# A nanobody against the DOMON domain of At3g61750

The starting design is a 122-residue nanobody that sits against a surface made mostly of β-strands. Its target is the DOMON domain of At3g61750, a cytochrome b561 and DOMON domain-containing protein from Arabidopsis thaliana. No experiments stand behind these structures or binding outcomes; all are computed predictions.

Target sequence: NTFVLRYSENRDNVMTIIVSALYTTGWVGIGFSKEGRMVGSSAMIGWISKKGHAKIKQYYLQGTERDQVVPDQGELQLQKVPPVVALHGAMIYLAFQVKFAVRVPRRAVILAFS

Starting nanobody: QVQLVESGGGLVQPGGSLRLSCAASGFTFSNALMTWVRQAPGKGPEWIADIFYEEPAYRDDSTKGRFTISRDNAKNTLYLQMTSLKPEDTALYYCTALIQKPSDEEGRNAYRGPGTQVTVSS

A model of the two together, with the target as the first chain:
């Protein structure tokens, strides 16, 4: 039980999303689907590079295999505040703001780990 | 030089209120994920609330509604308004900053202040 999602939404359907998860290696991500399935979702994925640099990027999930996770084709409308990714203690944190056209139900949120 | 300095703690009676402040410098405050955390003697740290940009996020539990996080980006200051205080709220309260650095810059992404003591007692 090492994944925590915190969020809020304003009147303009801008969601502020904060994810924390136990980080050992690999990546941590959170996806947003139209149908509650991973395939066809847009996701924010964060990781720590071998040089210790925190990275976060948007992806489109064409499938569940690595070659089916496509950068730069995601549909999330990121807001002007830059996304944050950071390691604090044993936890990785992702924070970002996304505008949605309609209110997003919780079942459309998909959590993923490596 | 990142600095976080908390203030506003003290001794207060049950049912009382306090407003904690966290003064920040050395980074772009408006872009940081800011958090209030508390730690009582003999216990682990306990997350209270986060705020990213000007939007707060809270745990969905019974402490919601008594504590309110806010920030003033013009003054580089984070706040925690606490009401209806109880003896179990006695703890050291500190703020943290999680900061995204440019991809080619090394160094810490997380910082915390020394904290301010809140004691709720008759």
């Amino acid at each position: 039980n090492t994944f925590v999602l915190r969020y809020s939404e304003n009147r303009d359907n801008v969601m502020t999303i904060i994810v924390s998860a136990l980080y050992t290696t690999g990546w941590v991500g959170i996806g947003f689907s139209k149908e509650g399935r991973m395939v066809g979702s847009s996701a924010m994925i964060g990781w720590i590079s071998k040089k210790g640099h925190a990275k976060i990027k948007q992806y489109y999930l064409q499938g569940t295999e690595r070659d089916q996770v496509v950068p730069d084709q995601g549909e999330l409308q990121l807001q002007k505040v830059p996304p944050v990714v950071a390691l604090h203690g044993a936890m990785i944190y992702l924070a970002f703001q996304v505008k949605f056209a309609v209110r997003v139900p919780r079942r459309a949120v998909i959590l993923a780990f490596s | 030089q990142v600095q976080l300095v908390e203030s506003g703690g003290g001794l207060v009676q049950p049912g009382g209120s306090l407003r904690l402040s966290c003064a920040a410098s050395g980074f772009t405050f408006s872009n940081a994920l800011m958090t209030w955390v508390r730690q009582a003697p003999g216990k682990g740290p306990e997350w209270i609330a986060d705020i990213f940009y000007e939007e707060p996020a809270y745990r969905d539990d019974s402490t919601k509604g008594r504590f309110t996080i806010s920030r003033d980006n013009a003054k580089n200051t984070l706040y925690l308004q606490m009401t209806s205080l109880k003896p179990e709220d006695t703890a050291l309260y500190y703020c943290t900053a999680l900061i995204q650095k440019p991809s080619d810059e090394e160094g810490r992404n997380a910082y915390r202040g020394p904290g301010t003591q809140v004691t709720v007692s008759s």

Numbering is sequential along each chain, rather than following an antibody scheme.

In the binder's CDR1 loop, Asn31 meets target Pro82 and Leu33 meets target Ile18. Framework Trp47 rests against target Arg6, which forms a salt bridge with Asp50 of CDR2. Also in CDR2, Phe52 covers a largely nonpolar patch. CDR3 runs along the target strand from Val84 to His88 and reaches target His53.

Each variant carries mutations in the binder and is ranked against the current lead, the best design so far.

## 1. Phe52Ile

Think of Phe52Ile as a downgrade to predicted binding. The phenylalanine lies against target Thr16, Val81, Val84, Ala95, Phe96 and Gln97, whereas the isoleucine cannot be placed reliably. Both are hydrophobic, so the patch probably favors the breadth of a flat ring. Phe52 stays.

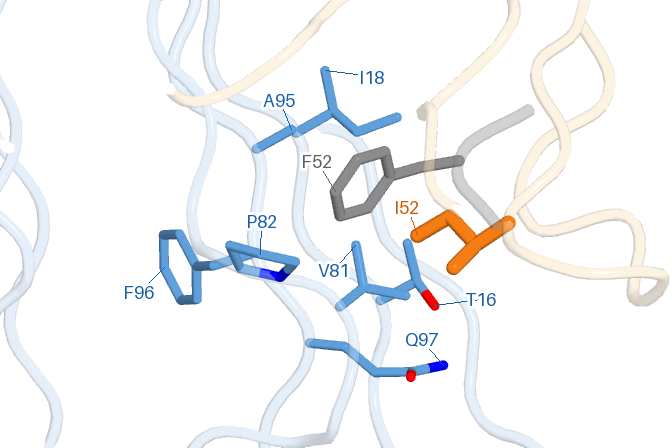
Phe52Ile, with the old side chain gray, the new one orange, and target residues including Thr16, Val81 and Phe96 blue. These views use one predicted model apiece and draw its polar contacts as dashes; only those that persist from model to model count as bonds in the text.

## 2. Leu33Ser

Leu33Ser is expected to weaken binding greatly. Leucine makes a hydrophobic contact with target Ile18. The variant's pose is uncertain, but a short, polar serine would plausibly leave that surface poorly covered. The starting design remains the lead.

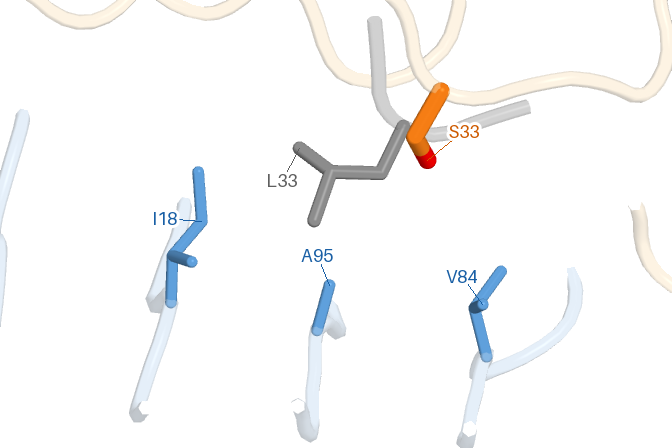
Leu33Ser beside target Ile18, Val84 and Ala95.

## 3. Ala57Phe

In silico, the Ala57Phe variant's affinity improves greatly over the current lead. In CDR2, alanine only grazes target Arg6, Tyr7 and Ile18. Phenylalanine settles against them and also reaches target Ser8 and Thr16, apparently filling vacant space over the strands. Elsewhere, hydrogen bonds appear from binder Glu55 to target Ser8 and from the backbone of binder Ser103 to target Lys55. Phe57 is carried forward.

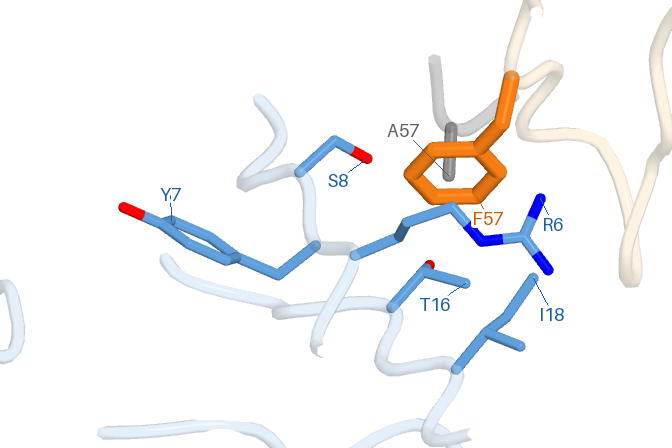
Ala57Phe with target Arg6, Tyr7, Ser8, Thr16 and Ile18.

## 4. Phe52Gln and Glu105Gln

Think of Phe52Gln with Glu105Gln as a large downgrade to modelled binding. Gln52 keeps contact with target Thr16 and Ala95 but loses the rest of the ring's patch. In CDR3, position 105 merely trades a faint contact with target His53 for one with Lys55. Lost hydrophobic packing is a plausible cause, although this pair alone cannot separate the mutations. Neither is kept.

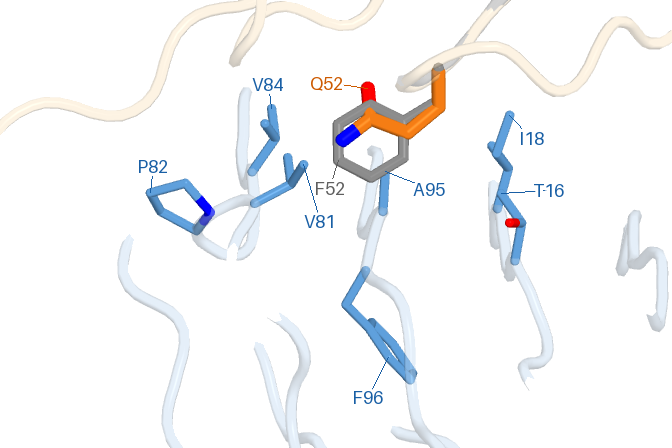
Phe52Gln among target residues including Thr16, Val81, Val84, Ala95 and Phe96.

## 5. Gly107Val

Gly107Val is expected to leave binding about as it is. The CDR3 glycine has no lasting target contact, while valine leans on target His53. A backbone hydrogen bond to target Lys55 also passes from binder Ser103 to Asp104. An added contact need not bring a net gain, and the lead is unchanged.

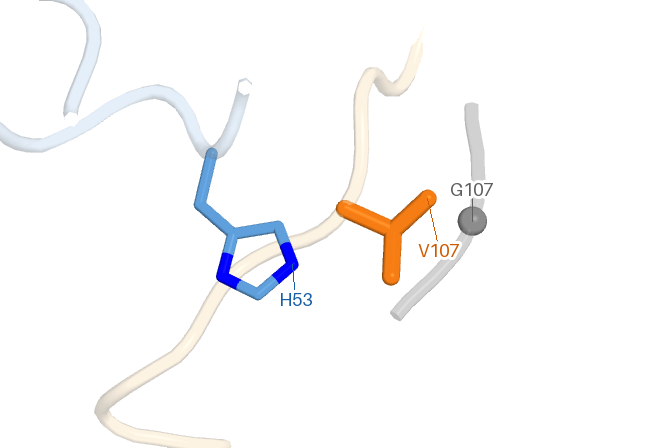
Gly107Val beside target His53.

## 6. Gly107Val and Asn109Thr

In silico, Gly107Val with Asn109Thr improves affinity over the current lead. Val107 lies against target Gly52 and His53. Thr109 preserves asparagine's contact with target Ala86 and adds a hydrogen bond to the backbone of target Leu87.

Because Gly107Val alone is neutral, the gain seems to depend on threonine, either by itself or together with the valine. Its methyl and hydroxyl groups suit a strand offering both nonpolar surface and backbone partners. Both mutations are carried forward.

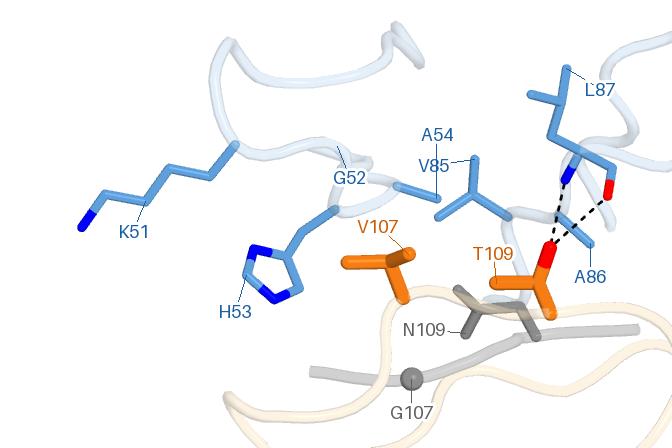
Gly107Val and Asn109Thr with target residues including Gly52, His53, Ala86 and Leu87.

## 7. Val107Tyr and Thr109Val

Think of Val107Tyr with Thr109Val as a severe downgrade to predicted binding. Tyr107 still meets target Gly52 and His53, and Val109 still meets target Ala86. Valine resembles threonine in shape but lacks its hydroxyl, so the hydrogen bond to target Leu87 disappears. That loss, the bulk of tyrosine, or both may be responsible. Val107 and Thr109 stay.

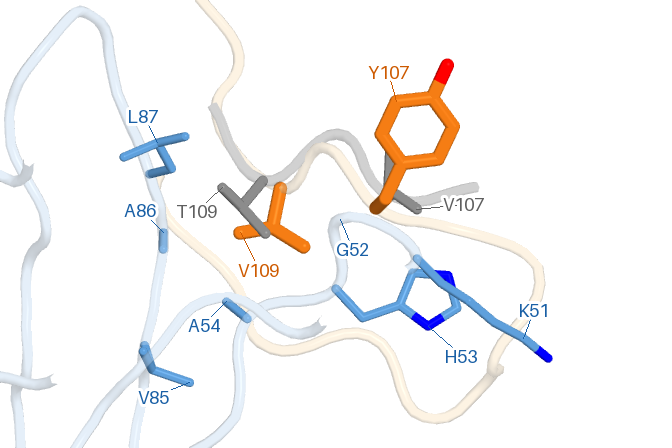
Val107Tyr and Thr109Val with target residues including Gly52, His53, Ala86 and Leu87.

## 8. Tyr53Gly

Tyr53Gly is expected to improve binding slightly. The CDR2 tyrosine rests on target Val81 and Gln97, which glycine hardly reaches. However, binder Phe52 regains a contact with target Gln97 lost in variant 6, and binder Glu55 fits against target Ser8. Removing the ring may give its neighbors room to settle. Gly53 joins the lead.

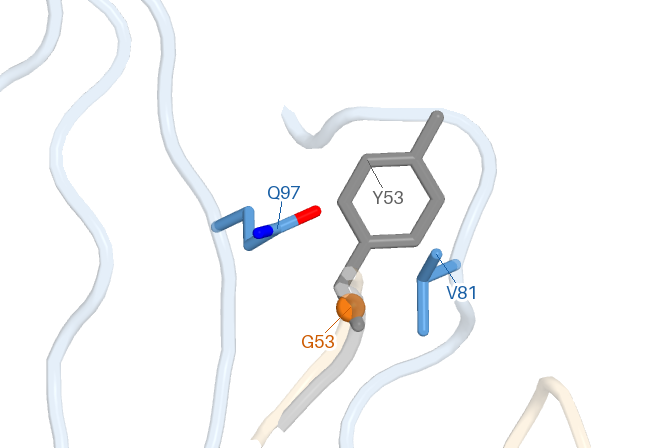
Tyr53Gly beside target Val81 and Gln97.

## 9. Pro102Thr and Arg108Gly

In silico, affinity with Pro102Thr and Arg108Gly declines relative to the current lead. Neither original CDR3 residue holds a steady contact, nor does Thr102. The backbones of binder Gly108 and Ala110 now hydrogen-bond to that of target Leu87, while binder Thr109 loses its own bond there and its contact with target Ala86. The loop seems to rearrange unfavorably, and either mutation could loosen it. Both are dropped.

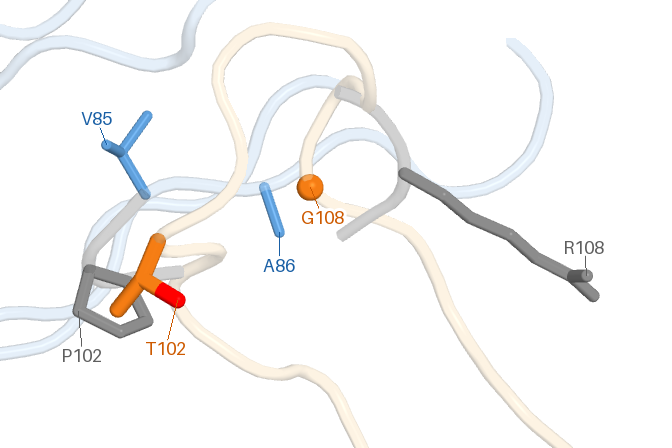
Pro102Thr and Arg108Gly with target Val85 and Ala86.

## 10. Glu105Lys and Glu106Pro

Think of Glu105Lys with Glu106Pro as neutral for computed binding. Both CDR3 glutamates only brush target His53. Lys105 hydrogen-bonds to it through the backbone, and Pro106 meets target Gly52, but binder Val107 loses both of those partners. The changes appear to cancel, and the lead stands.

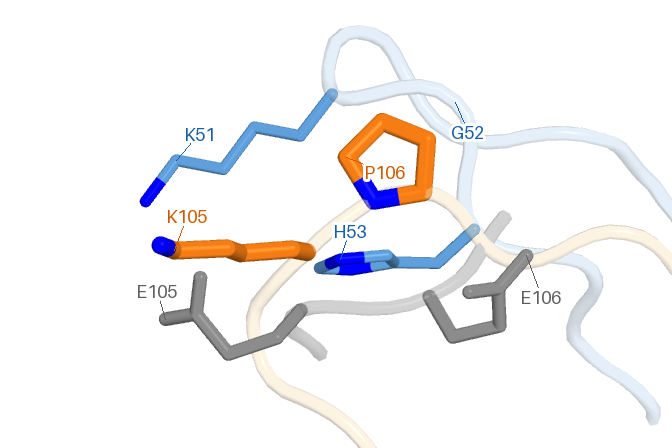
Glu105Lys and Glu106Pro near target Lys51, Gly52 and His53.

## 11. Phe52Val and Glu55Ser

Phe52Val with Glu55Ser is expected to weaken binding sharply. Val52 touches target Thr16, Ile18 and Ala95 and makes a backbone hydrogen bond to Gln97, but no longer reaches Val81, Val84 or Phe96. Ser55 exchanges glutamate's hydrogen bond to target Ser8 for bonds to target Thr16 and Gln97. Binder Leu33 also leaves target Ile18.

Either mutation may contribute, though the result fits the other losses seen without Phe52. Neither is kept.

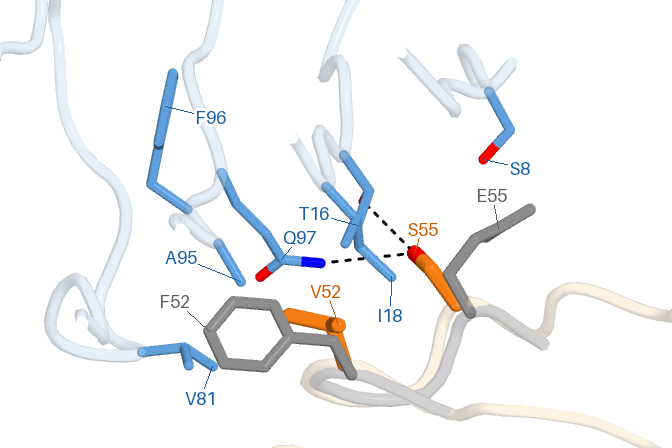
Phe52Val and Glu55Ser among target residues including Ser8, Thr16, Ala95 and Gln97.

## 12. Glu106Pro and Ala110Ser

In silico, the variant with Glu106Pro and Ala110Ser is on par with the current lead in affinity. Ser110 retains alanine's contact with target His88 and adds hydrogen bonds to it and to the backbone of target Leu87. Pro106 reaches target Lys51 and Gly52. Perhaps offsetting these gains, binder Val107 loses its contacts and binder Asp104 loses a backbone hydrogen bond to target His53. The lead is unchanged.

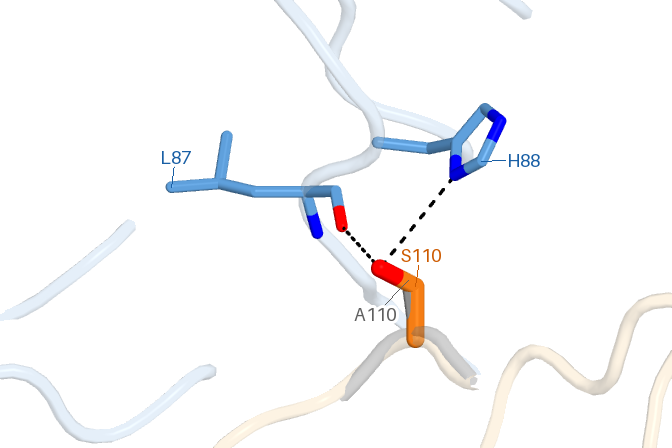
Ala110Ser beside target Leu87 and His88.

## 13. Glu105Gln

Think of Glu105Gln as a neutral mutation for predicted binding. Glutamate skims target His53, and glutamine has no persistent partner, so the charge seems dispensable. This also points to Phe52Gln as the likelier source of the loss in variant 4. Glu105 stays.

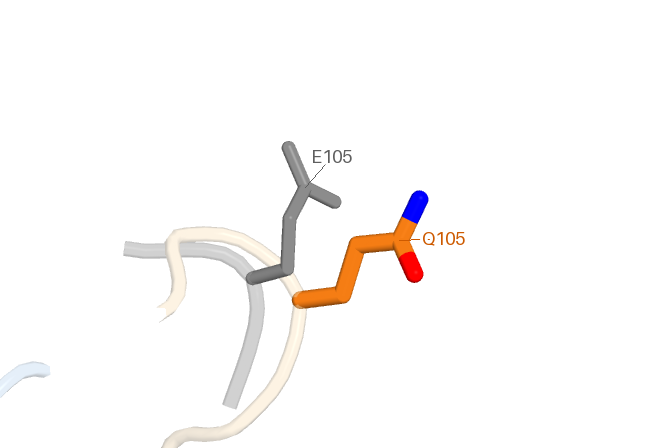
Glu105Gln, with no target residue near enough to be drawn.

## 14. Arg108Lys

Arg108Lys is expected to leave binding essentially unchanged. Neither side chain engages the target steadily and both are positively charged, which probably explains the tolerance. The lead keeps Arg108.

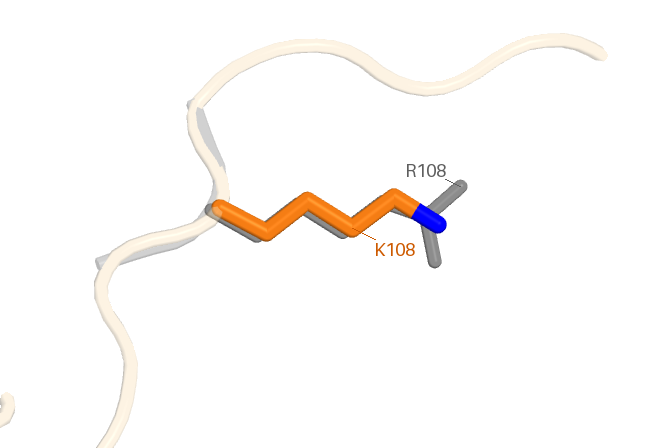
Arg108Lys, with no target residue close enough to show.

## The final design

The best design is variant 8, which carries Tyr53Gly, Ala57Phe, Gly107Val and Asn109Thr. It is predicted to bind far better than the start, and its interface is modelled with confidence.

Final nanobody: QVQLVESGGGLVQPGGSLRLSCAASGFTFSNALMTWVRQAPGKGPEWIADIFGEEPFYRDDSTKGRFTISRDNAKNTLYLQMTSLKPEDTALYYCTALIQKPSDEEVRTAYRGPGTQVTVSS

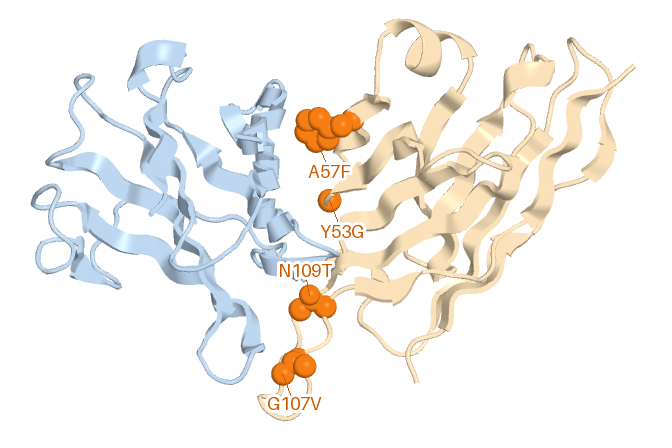
The final complex, with the target pale blue, the binder pale orange and side chains that differ from the start as orange spheres.

## What this target wants from a binder

The predictions favor broad hydrophobic coverage of the target's strands: phenylalanine at binder position 52 over target Val81, Val84 and Phe96, phenylalanine at 57 over target Arg6 to Ser8, and leucine at 33 against target Ile18. Binder Asp50 and Glu55 add polar links to target Arg6 and Ser8, though their separate contributions are untested. At binder position 53, glycine is slightly preferred to tyrosine.

In CDR3, the predictions favor threonine at 109, hydrogen-bonded to the backbone of target Leu87, accompanied by valine at 107. Charge changes at binder positions 105 and 106, and new contacts around target His53, bring little apparent benefit.

The predictions argue against smaller or polar replacements for binder Leu33 and Phe52, and against CDR3 changes that sacrifice the Thr109 hydrogen bond, even when other contacts take its place.